The target is a DUF7716 domain-containing protein from Burkholderia, or possibly one domain of it: MRGPEDFKNRTFQLAEFIAVVRAKAERRAGYDPAWLYDVYGKDGDAELCPQQTIFIGDTVQVDDEDREIYPERVTELGYVFQYACEHFQDVVDLAYRQKPDASIEEVVRCLNHFDRYDDFLDLGPNGMKSQA

The starting design is a 93-residue minibinder: LSGKYGKRLIYRELYPREPLFDNFLAELHSDLSENEREIVVLREGHAFRKFFYGKLLEDEELYKKVKKMSDEEVVALIKEVYEEYLAAKAAAQ

Co-folded model of the target and the binder:
Amino acid sequence: MRGPEDFKNRTFQLAEFIAVVRAKAERRAGYDPAWLYDVYGKDGDAELCPQQTIFIGDTVQVDDEDREIYPERVTELGYVFQYACEHFQDVVDLAYRQKPDASIEEVVRCLNHFDRYDDFLDLGPNGMKSQA
Amino acid sequence: LSGKYGKRLIYRELYPREPLFDNFLAELHSDLSENEREIVVLREGHAFRKFFYGKLLEDEELYKKVKKMSDEEVVALIKEVYEEYLAAKAAAQ
Repeated sequence: MRGPEDFKNRTFQLAEFIAVVRAKAERRAGYDPAWLYDVYGKDGDAELCPQQTIFIGDTVQVDDEDREIYPERVTELGYVFQYACEHFQDVVDLAYRQKPDASIEEVVRCLNHFDRYDDFLDLGPNGMKSQA
Repeated sequence: LSGKYGKRLIYRELYPREPLFDNFLAELHSDLSENEREIVVLREGHAFRKFFYGKLLEDEELYKKVKKMSDEEVVALIKEVYEEYLAAKAAAQ
């Protein structure tokens, strides 16, 4: 990605965005608030699925009175918060570190597990048979 | 954890400080291979940050102080709280 405009304020299929995150294409080393995002979906109560449409948008903000301020575009489009980028990134990174050949279904299972239990679902100590 | 500031808000507010946690943990595990160290930093980093931010959820004045701390002050606090984390982890077994 050349800049945040290449991925922010647009939709993806969840499987497509997982591939973007795996490649680390949507982030920079170090802190850069322009590259931060939140993942939004249409149905906050449903578990994530690979073919689901998600919206990648600006982060939820907090004002001086500690009130959450959702981006107007997210609200206008009827999206709800699903995942913070830092947790989404950690889940994807750990999943592929543990199992380099993890399926999209396995990674989505890790995302749903973390969302539910606030802890990682392990895909095994070496999920890929790296000796081919 | 829930509270006045909410778990998600504290994680997001302190996201710029996460490298301080990661660097601290990476140094503690410098004897591991790169792959093993990165796995430990992801897993233990989450567990430790959950403990650390849990203290901030329970103590609004501490949270306000941490938001204003320099990176050096945060690192010193990380070292202190990590000892508490280890003790709490041991007591839970």

The site is rich in acidic side chains, including the target's Asp38, Glu86, Asp90 and Asp118, interspersed with hydrophobic surfaces at Tyr31, Leu36, Leu94, Phe114 and Phe120. The binder lays its first two helices across it. All structures and binding effects here are computed predictions, not laboratory measurements.

Each candidate makes a few swaps in the parent sequence, meaning the best binder so far. Target residues are labelled as such, and all others belong to the binder.

Problem: Is predicted binding enhanced by Tyr5Arg/Leu9Tyr/Pro16Phe?

Solution: No, it is essentially unaltered, and the parent sequence stays. In the first helix, Tyr9 keeps leucine's contact with target Val62 and adds a hydrogen bond to target Glu68. Arg5 gives up target Asp66 and only grazes target Glu68, while Phe16 meets target Tyr31 as proline does. Small gains and losses may cancel.

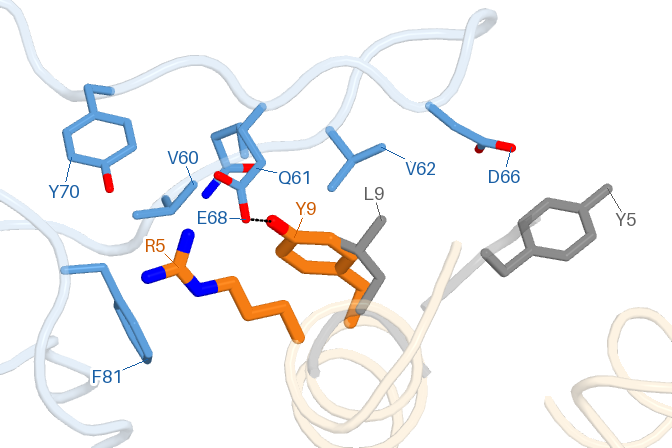
Leu9Tyr and Tyr5Arg near target Val62, Asp66 and Glu68, with old side chains gray, new ones orange and target residues blue. Dashes in these pictures mark polar contacts in a single prediction; the discussion ignores those that don't recur across predictions.

Problem: If I introduce Tyr5Phe/Lys50His, does modelled binding go down?

Solution: Yes, it drops. Phe5 rests against target Glu68 instead of Asp66. In the second helix, His50 hydrogen-bonds to target Asp118 but lacks lysine's salt bridge, and Lys7 loses its own bridge there. A shorter, mostly neutral histidine probably suits this acid less well.

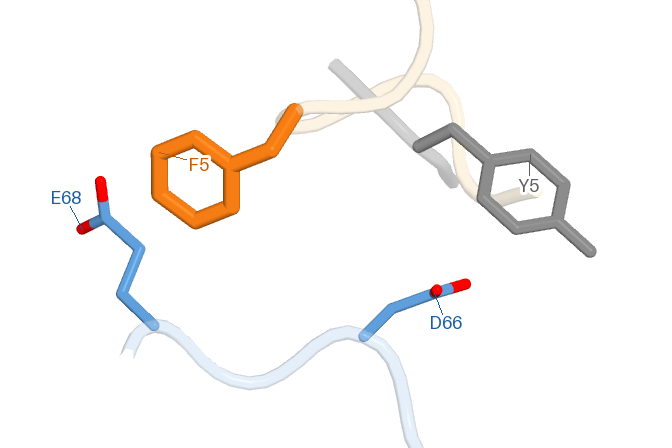
Tyr5Phe beside target Asp66 and Glu68.

Problem: Would replacing the parent sequence with Leu42Asn/Lys50Ile improve our hit?

Solution: No, the prediction is a large setback. No reliable bound arrangement emerges, so the new contacts are unknown. In the parent, Leu42 lies against target Asp90, Asp93 and Leu94, and Lys50 pairs with target Asp118. Removing both a hydrophobic contact and a charge pair plausibly undermines the second helix's hold.

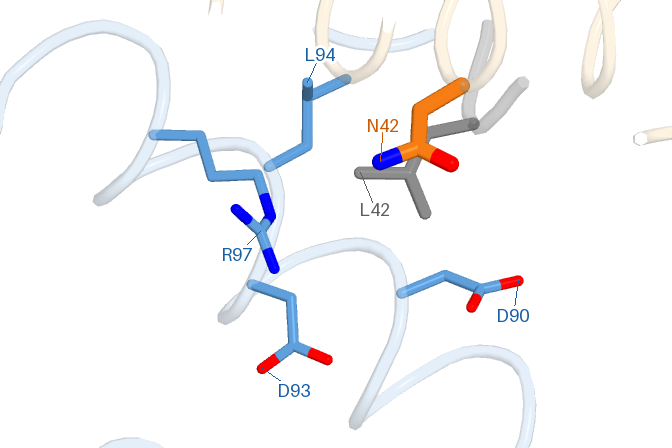
Leu42Asn with target Asp90, Asp93, Leu94 and Arg97.

Problem: Does Arg8Ala/Tyr11Val/Leu42Met enhance computed binding?

Solution: No, it is greatly diminished. Ala8 loses arginine's contacts with target Glu68 and Phe81, and Val11 scarcely reaches target His87, where tyrosine rests. Met42 keeps target Asp90 and Leu94 but not Asp93, and Arg49's bridge to target Asp90 disappears. Shrinking two first-helix side chains may leave the interface underfilled.

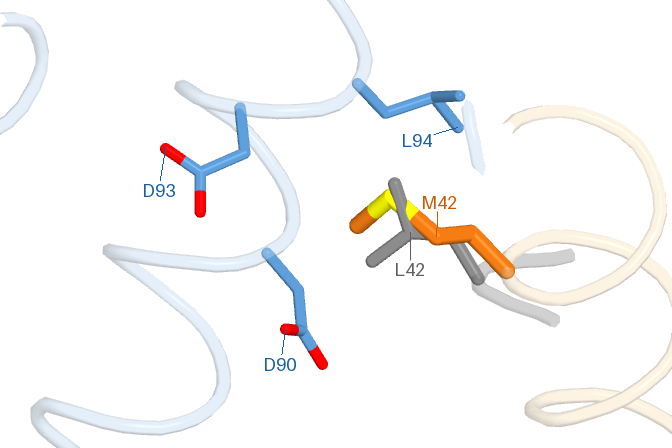
Leu42Met beside target Asp90, Asp93 and Leu94.

Problem: If I introduce Glu18Arg/Arg43Lys, does predicted binding fall?

Solution: No, it goes up, and this candidate becomes the parent sequence. Glu18 holds a negative charge near target Asp90, whereas Arg18 forms salt bridges with target Glu86 and Asp90 and leans on target Tyr31. Lys43 retains target Leu94 and Asp122 but gives up Asp119 and Phe120. Turning repulsion into attraction at position 18 is the likeliest explanation, though neither swap is tested alone.

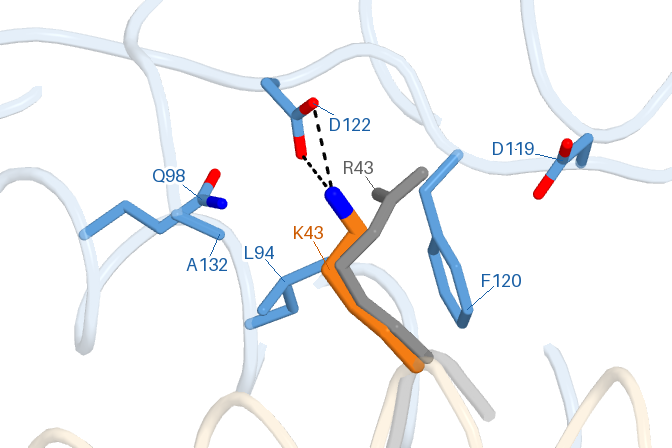
Arg43Lys among target Leu94, Asp119, Phe120 and Asp122.

Problem: Would moving to Arg12Lys/Tyr15Val/Arg18Pro improve our hit?

Solution: No, a large setback is predicted. Lys12 finds a salt bridge to target Asp38, but Pro18 forfeits the bridges to target Glu86 and Asp90. Val15 trades tyrosine's broad contact, including target Tyr31, Leu36 and Glu86, for a backbone hydrogen bond to that Tyr31. Proline may also distort the first helix.

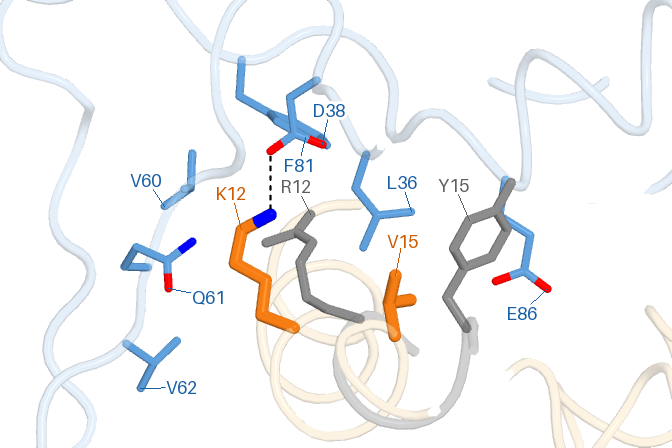
Arg12Lys and Tyr15Val near target Leu36, Asp38, Val60 and Glu86.

Problem: Is modelled binding enhanced by Arg12Trp/Pro16Asp/Asp22Glu?

Solution: No, it is diminished. Trp12 lies against target Gln61, without arginine's hydrogen bond to the target's Val60 backbone. Asp16 touches target Tyr31 instead of Pro33, while Glu22 drops aspartate's hydrogen bond to that tyrosine. The missing hydrogen bonds may outweigh the new contacts.

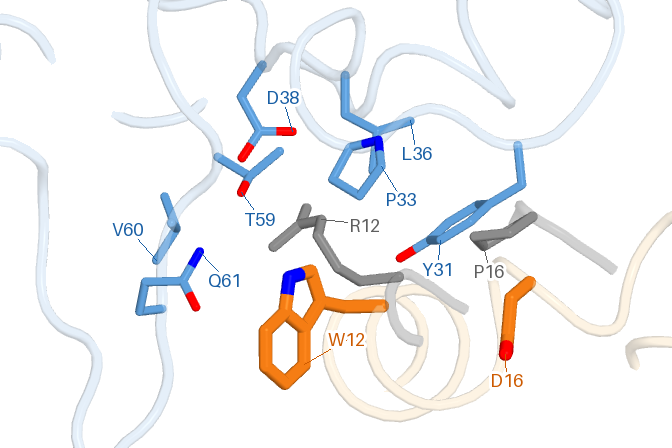
Arg12Trp and Pro16Asp with target Tyr31, Pro33, Val60 and Gln61.

Problem: If I make Arg8Lys/Tyr15Trp/Arg18Phe, does expected binding go down?

Solution: Yes, it drops sharply, and the binder shifts position. Neither Lys8 nor Phe18 holds a lasting contact, so their predecessors' bridges to target Glu68, Glu86 and Asp90 are gone. Trp15 keeps target Tyr31 and Leu36 but loses the hydrogen bond to target Gln89. Aromatic bulk seems a poor substitute for these polar interactions.

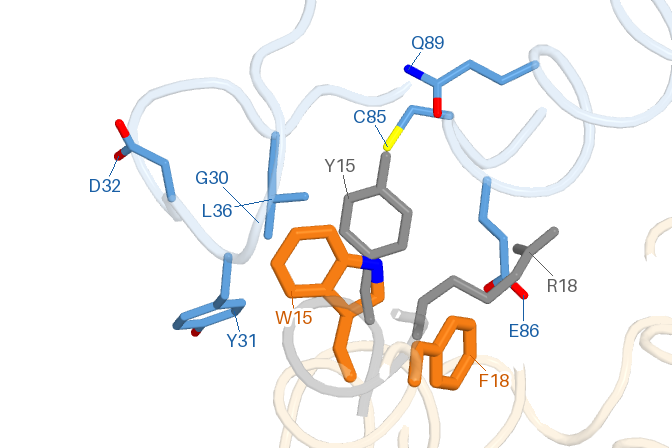
Tyr15Trp and Arg18Phe near target Tyr31, Leu36, Glu86 and Gln89.

Problem: Would Tyr11Ile/Asp22Glu/Lys50Leu improve on the parent sequence?

Solution: No, it is a computed setback. Glu22 preserves the hydrogen bond to target Tyr31 this time, but Ile11 only brushes target His87. Leu50 has neither the charge nor the side-chain donor that lysine offers target Asp118, which probably contributes to the loss.

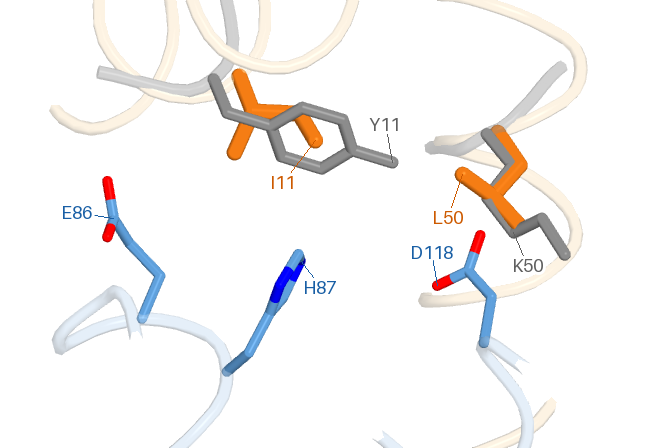
Tyr11Ile and Lys50Leu with target Glu86, His87 and Asp118.

Problem: Is predicted binding enhanced by Pro16Asp/Gly54Ala/Glu60Pro?

Solution: Yes, it is enhanced, and this becomes the parent sequence. Position 16 moves from target Pro33 to Tyr31. Lys4 gains contacts with target Gly44, Phe81 and Asp115, while Lys7 and Arg8 lose their bridges to target Asp118 and Glu68, respectively. Positions 54 and 60, in the second and third helices, have no stable target contact before or after. They might help through the fold, since alanine favors helices more than glycine does, but no single swap can take the credit.

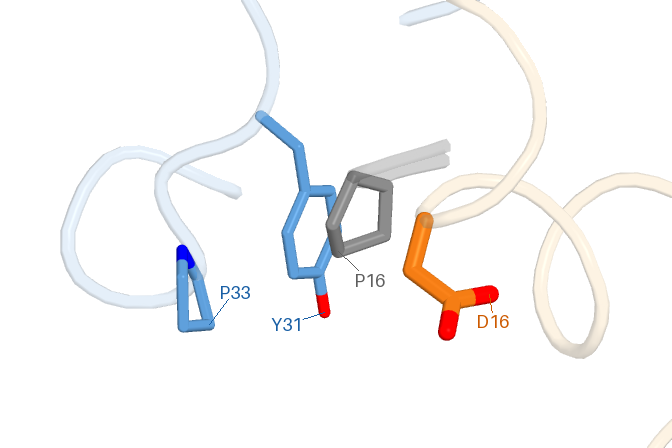
Pro16Asp beside target Tyr31 and Pro33.

Problem: If I introduce Arg12Phe/Asn35Phe/Lys50Arg, does computed binding decline?

Solution: Yes, steeply. Arg50 preserves lysine's interactions with target Asp118, which points suspicion at the phenylalanines. Phe12 loses arginine's whole network, including bridges to target Asp38 and Glu86, and Phe35 touches target Arg97 without asparagine's hydrogen bonds. The binder also shifts, and Lys4 loses its recently gained contacts.

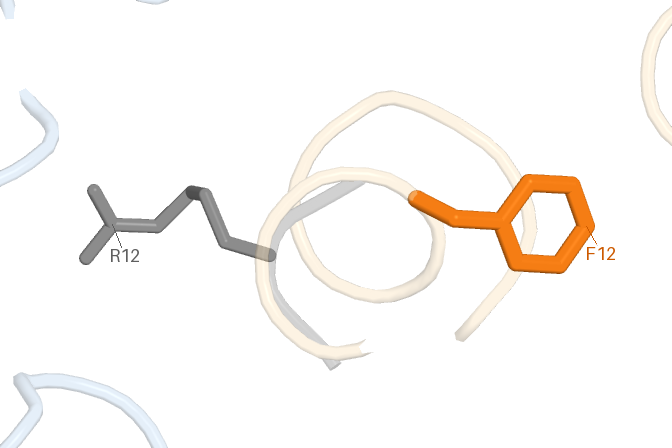
Arg12Phe, with the old binder laid onto the new pose and no target residue close enough to draw.

Problem: Would trading the parent sequence for Lys4Pro/Arg12Tyr/Asp16Leu improve our hit?

Solution: No, the model predicts a setback. Pro4 abandons lysine's contacts, including the bridge to target Asp115. Tyr12 hydrogen-bonds to target Asp38 but cannot replace arginine's charge. The binder repositions, and although Leu16 extends from target Tyr31 to Pro33 and Leu36, that apparently fails to compensate.

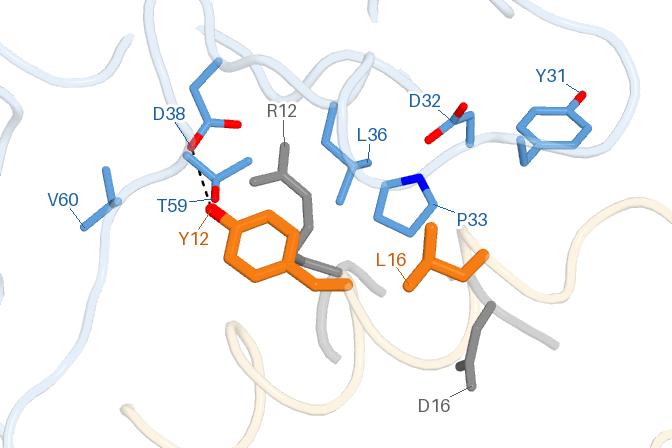
Arg12Tyr and Asp16Leu near target Tyr31, Pro33, Leu36 and Asp38.

Problem: Does Leu1Met/His46Tyr enhance modelled binding?

Solution: No, it is essentially unchanged, so neither swap is kept. Met1, at the chain's start, loses touch with target Asp66. Like histidine, Tyr46 sits against target Phe114, Asp118 and Phe120 and hydrogen-bonds to the aspartate's side chain, though no longer to its backbone. Either polar ring seems to fit.

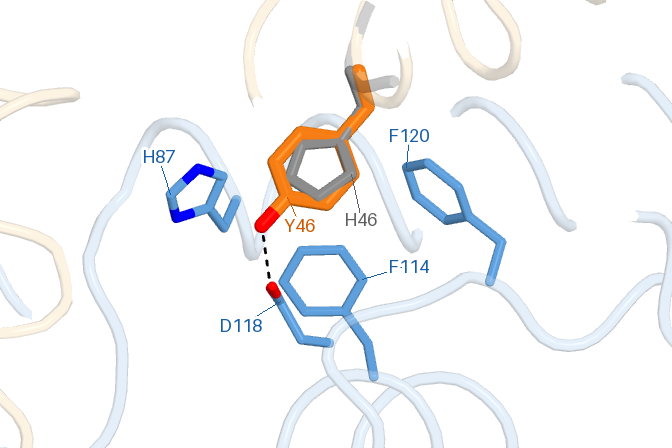
His46Tyr among target Phe114, Asp118 and Phe120.

Problem: If I introduce Lys7Asn/Pro19Lys, does predicted binding go down?

Solution: No, it holds steady, and the parent sequence stays. Neither first-helix position consistently touches the target in the parent or the candidate, which probably explains the tolerance.

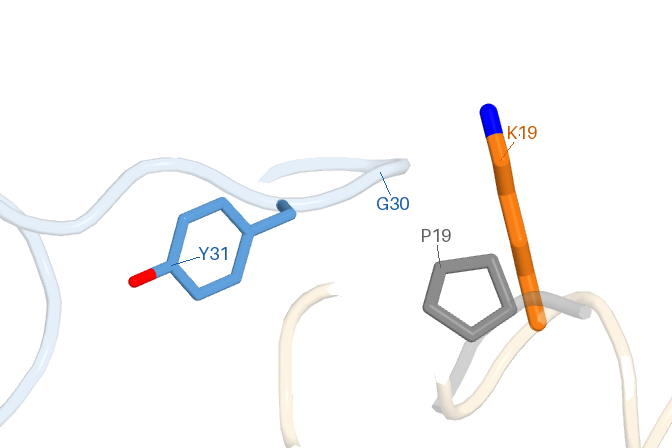
Pro19Lys with target Gly30 and Tyr31.

Problem: Would switching to Tyr11His/Arg18Glu/Lys50Glu improve our hit?

Solution: No, it is a major predicted setback. Glu18 loses the bridge to target Asp90, and Glu50 puts a negative charge beside target Asp118, lysine's former partner. His11 contacts target Glu86 instead of His87, and Lys4 loses contacts too. Reversing two positive charges against an acidic surface is the likely problem.

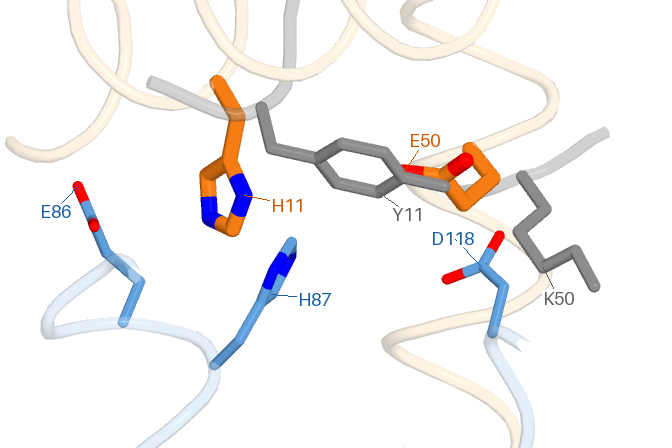
Lys50Glu and Tyr11His near target Glu86, His87 and Asp118.

Problem: Is computed binding enhanced by Arg8Tyr/Phe48Leu/Tyr53Phe?

Solution: No, it is about the same, and the swaps are left behind. Tyr8 keeps target His87 and exchanges arginine's bridge to target Asp118 for contact with target Phe81 and Ala84, perhaps an even trade. Positions 48 and 53, in the second helix, make no persistent target contact either way.

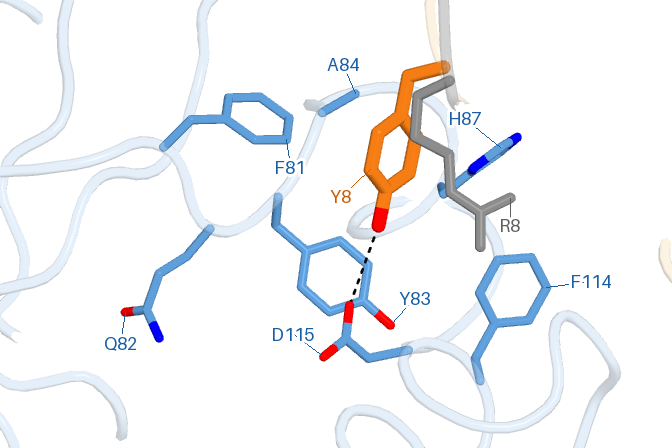
Arg8Tyr beside target Phe81, Ala84 and His87.

Problem: If I make Arg8Tyr/Asp16Tyr/Leu42Ile, does expected binding drop?

Solution: No, it stays level, and the parent sequence is retained. Tyr8 again meets target Phe81, Ala84 and His87, while Tyr16 keeps target Tyr31. Ile42 preserves leucine's contacts and adds target Phe120, suggesting that a similar branched hydrophobic side chain serves about as well.

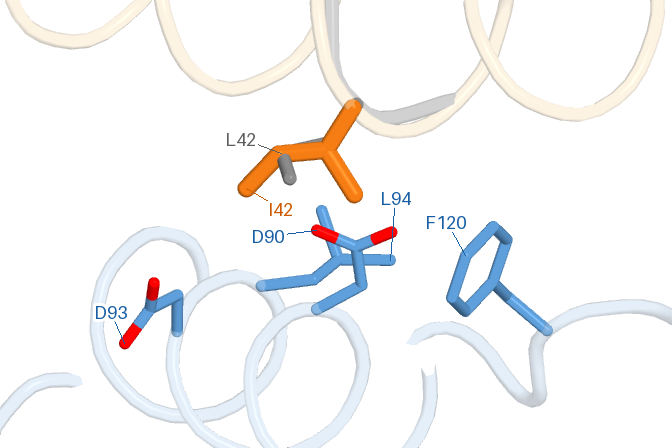
Leu42Ile among target Asp90, Asp93, Leu94 and Phe120.

The best design overall carries Pro16Asp/Glu18Arg/Arg43Lys/Gly54Ala/Glu60Pro, has a confidently modelled interface, and is predicted to bind far better than the start: LSGKYGKRLIYRELYDRRPLFDNFLAELHSDLSENEREIVVLKEGHAFRKFFYAKLLEDPELYKKVKKMSDEEVVALIKEVYEEYLAAKAAAQ

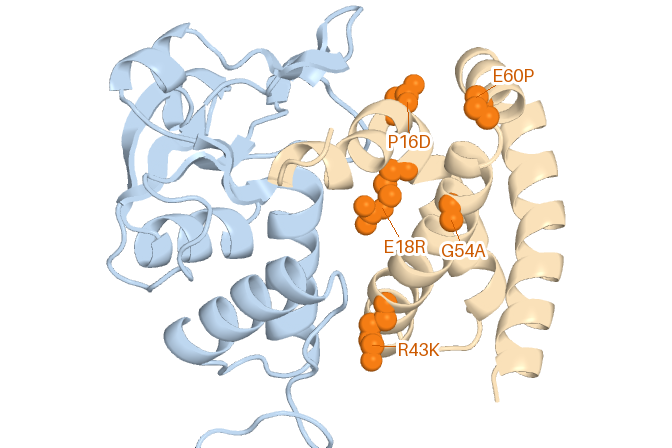
The final complex, with the target pale blue, the binder pale orange and side chains that differ from the start as orange spheres.

The predictions favor positive charges placed against this target's acids: Arg12 at target Asp38 and Glu86, Arg18 at target Asp90, and Lys50 at target Asp118. Lys4, Lys43 and Arg49 add bridges to target Asp115, Asp122 and Asp90, respectively. Because the swaps come in groups, each position's preference is an inference.

Between the charges, the favored designs keep Tyr11 on target His87, Tyr15 across target Tyr31 and Leu36, and Asn35 hydrogen-bonded to target Arg97. They have leucine or isoleucine at position 42 against target Leu94, and histidine or tyrosine at 46 beside target Phe114 and Phe120. Positions 7, 16 and 19 appear more forgiving, and position 8 accepts tyrosine. The predictions argue against acidic or neutral residues at 18 and 50, aromatic rings at 12, smaller side chains at 11 and 15, and a small polar residue at 42.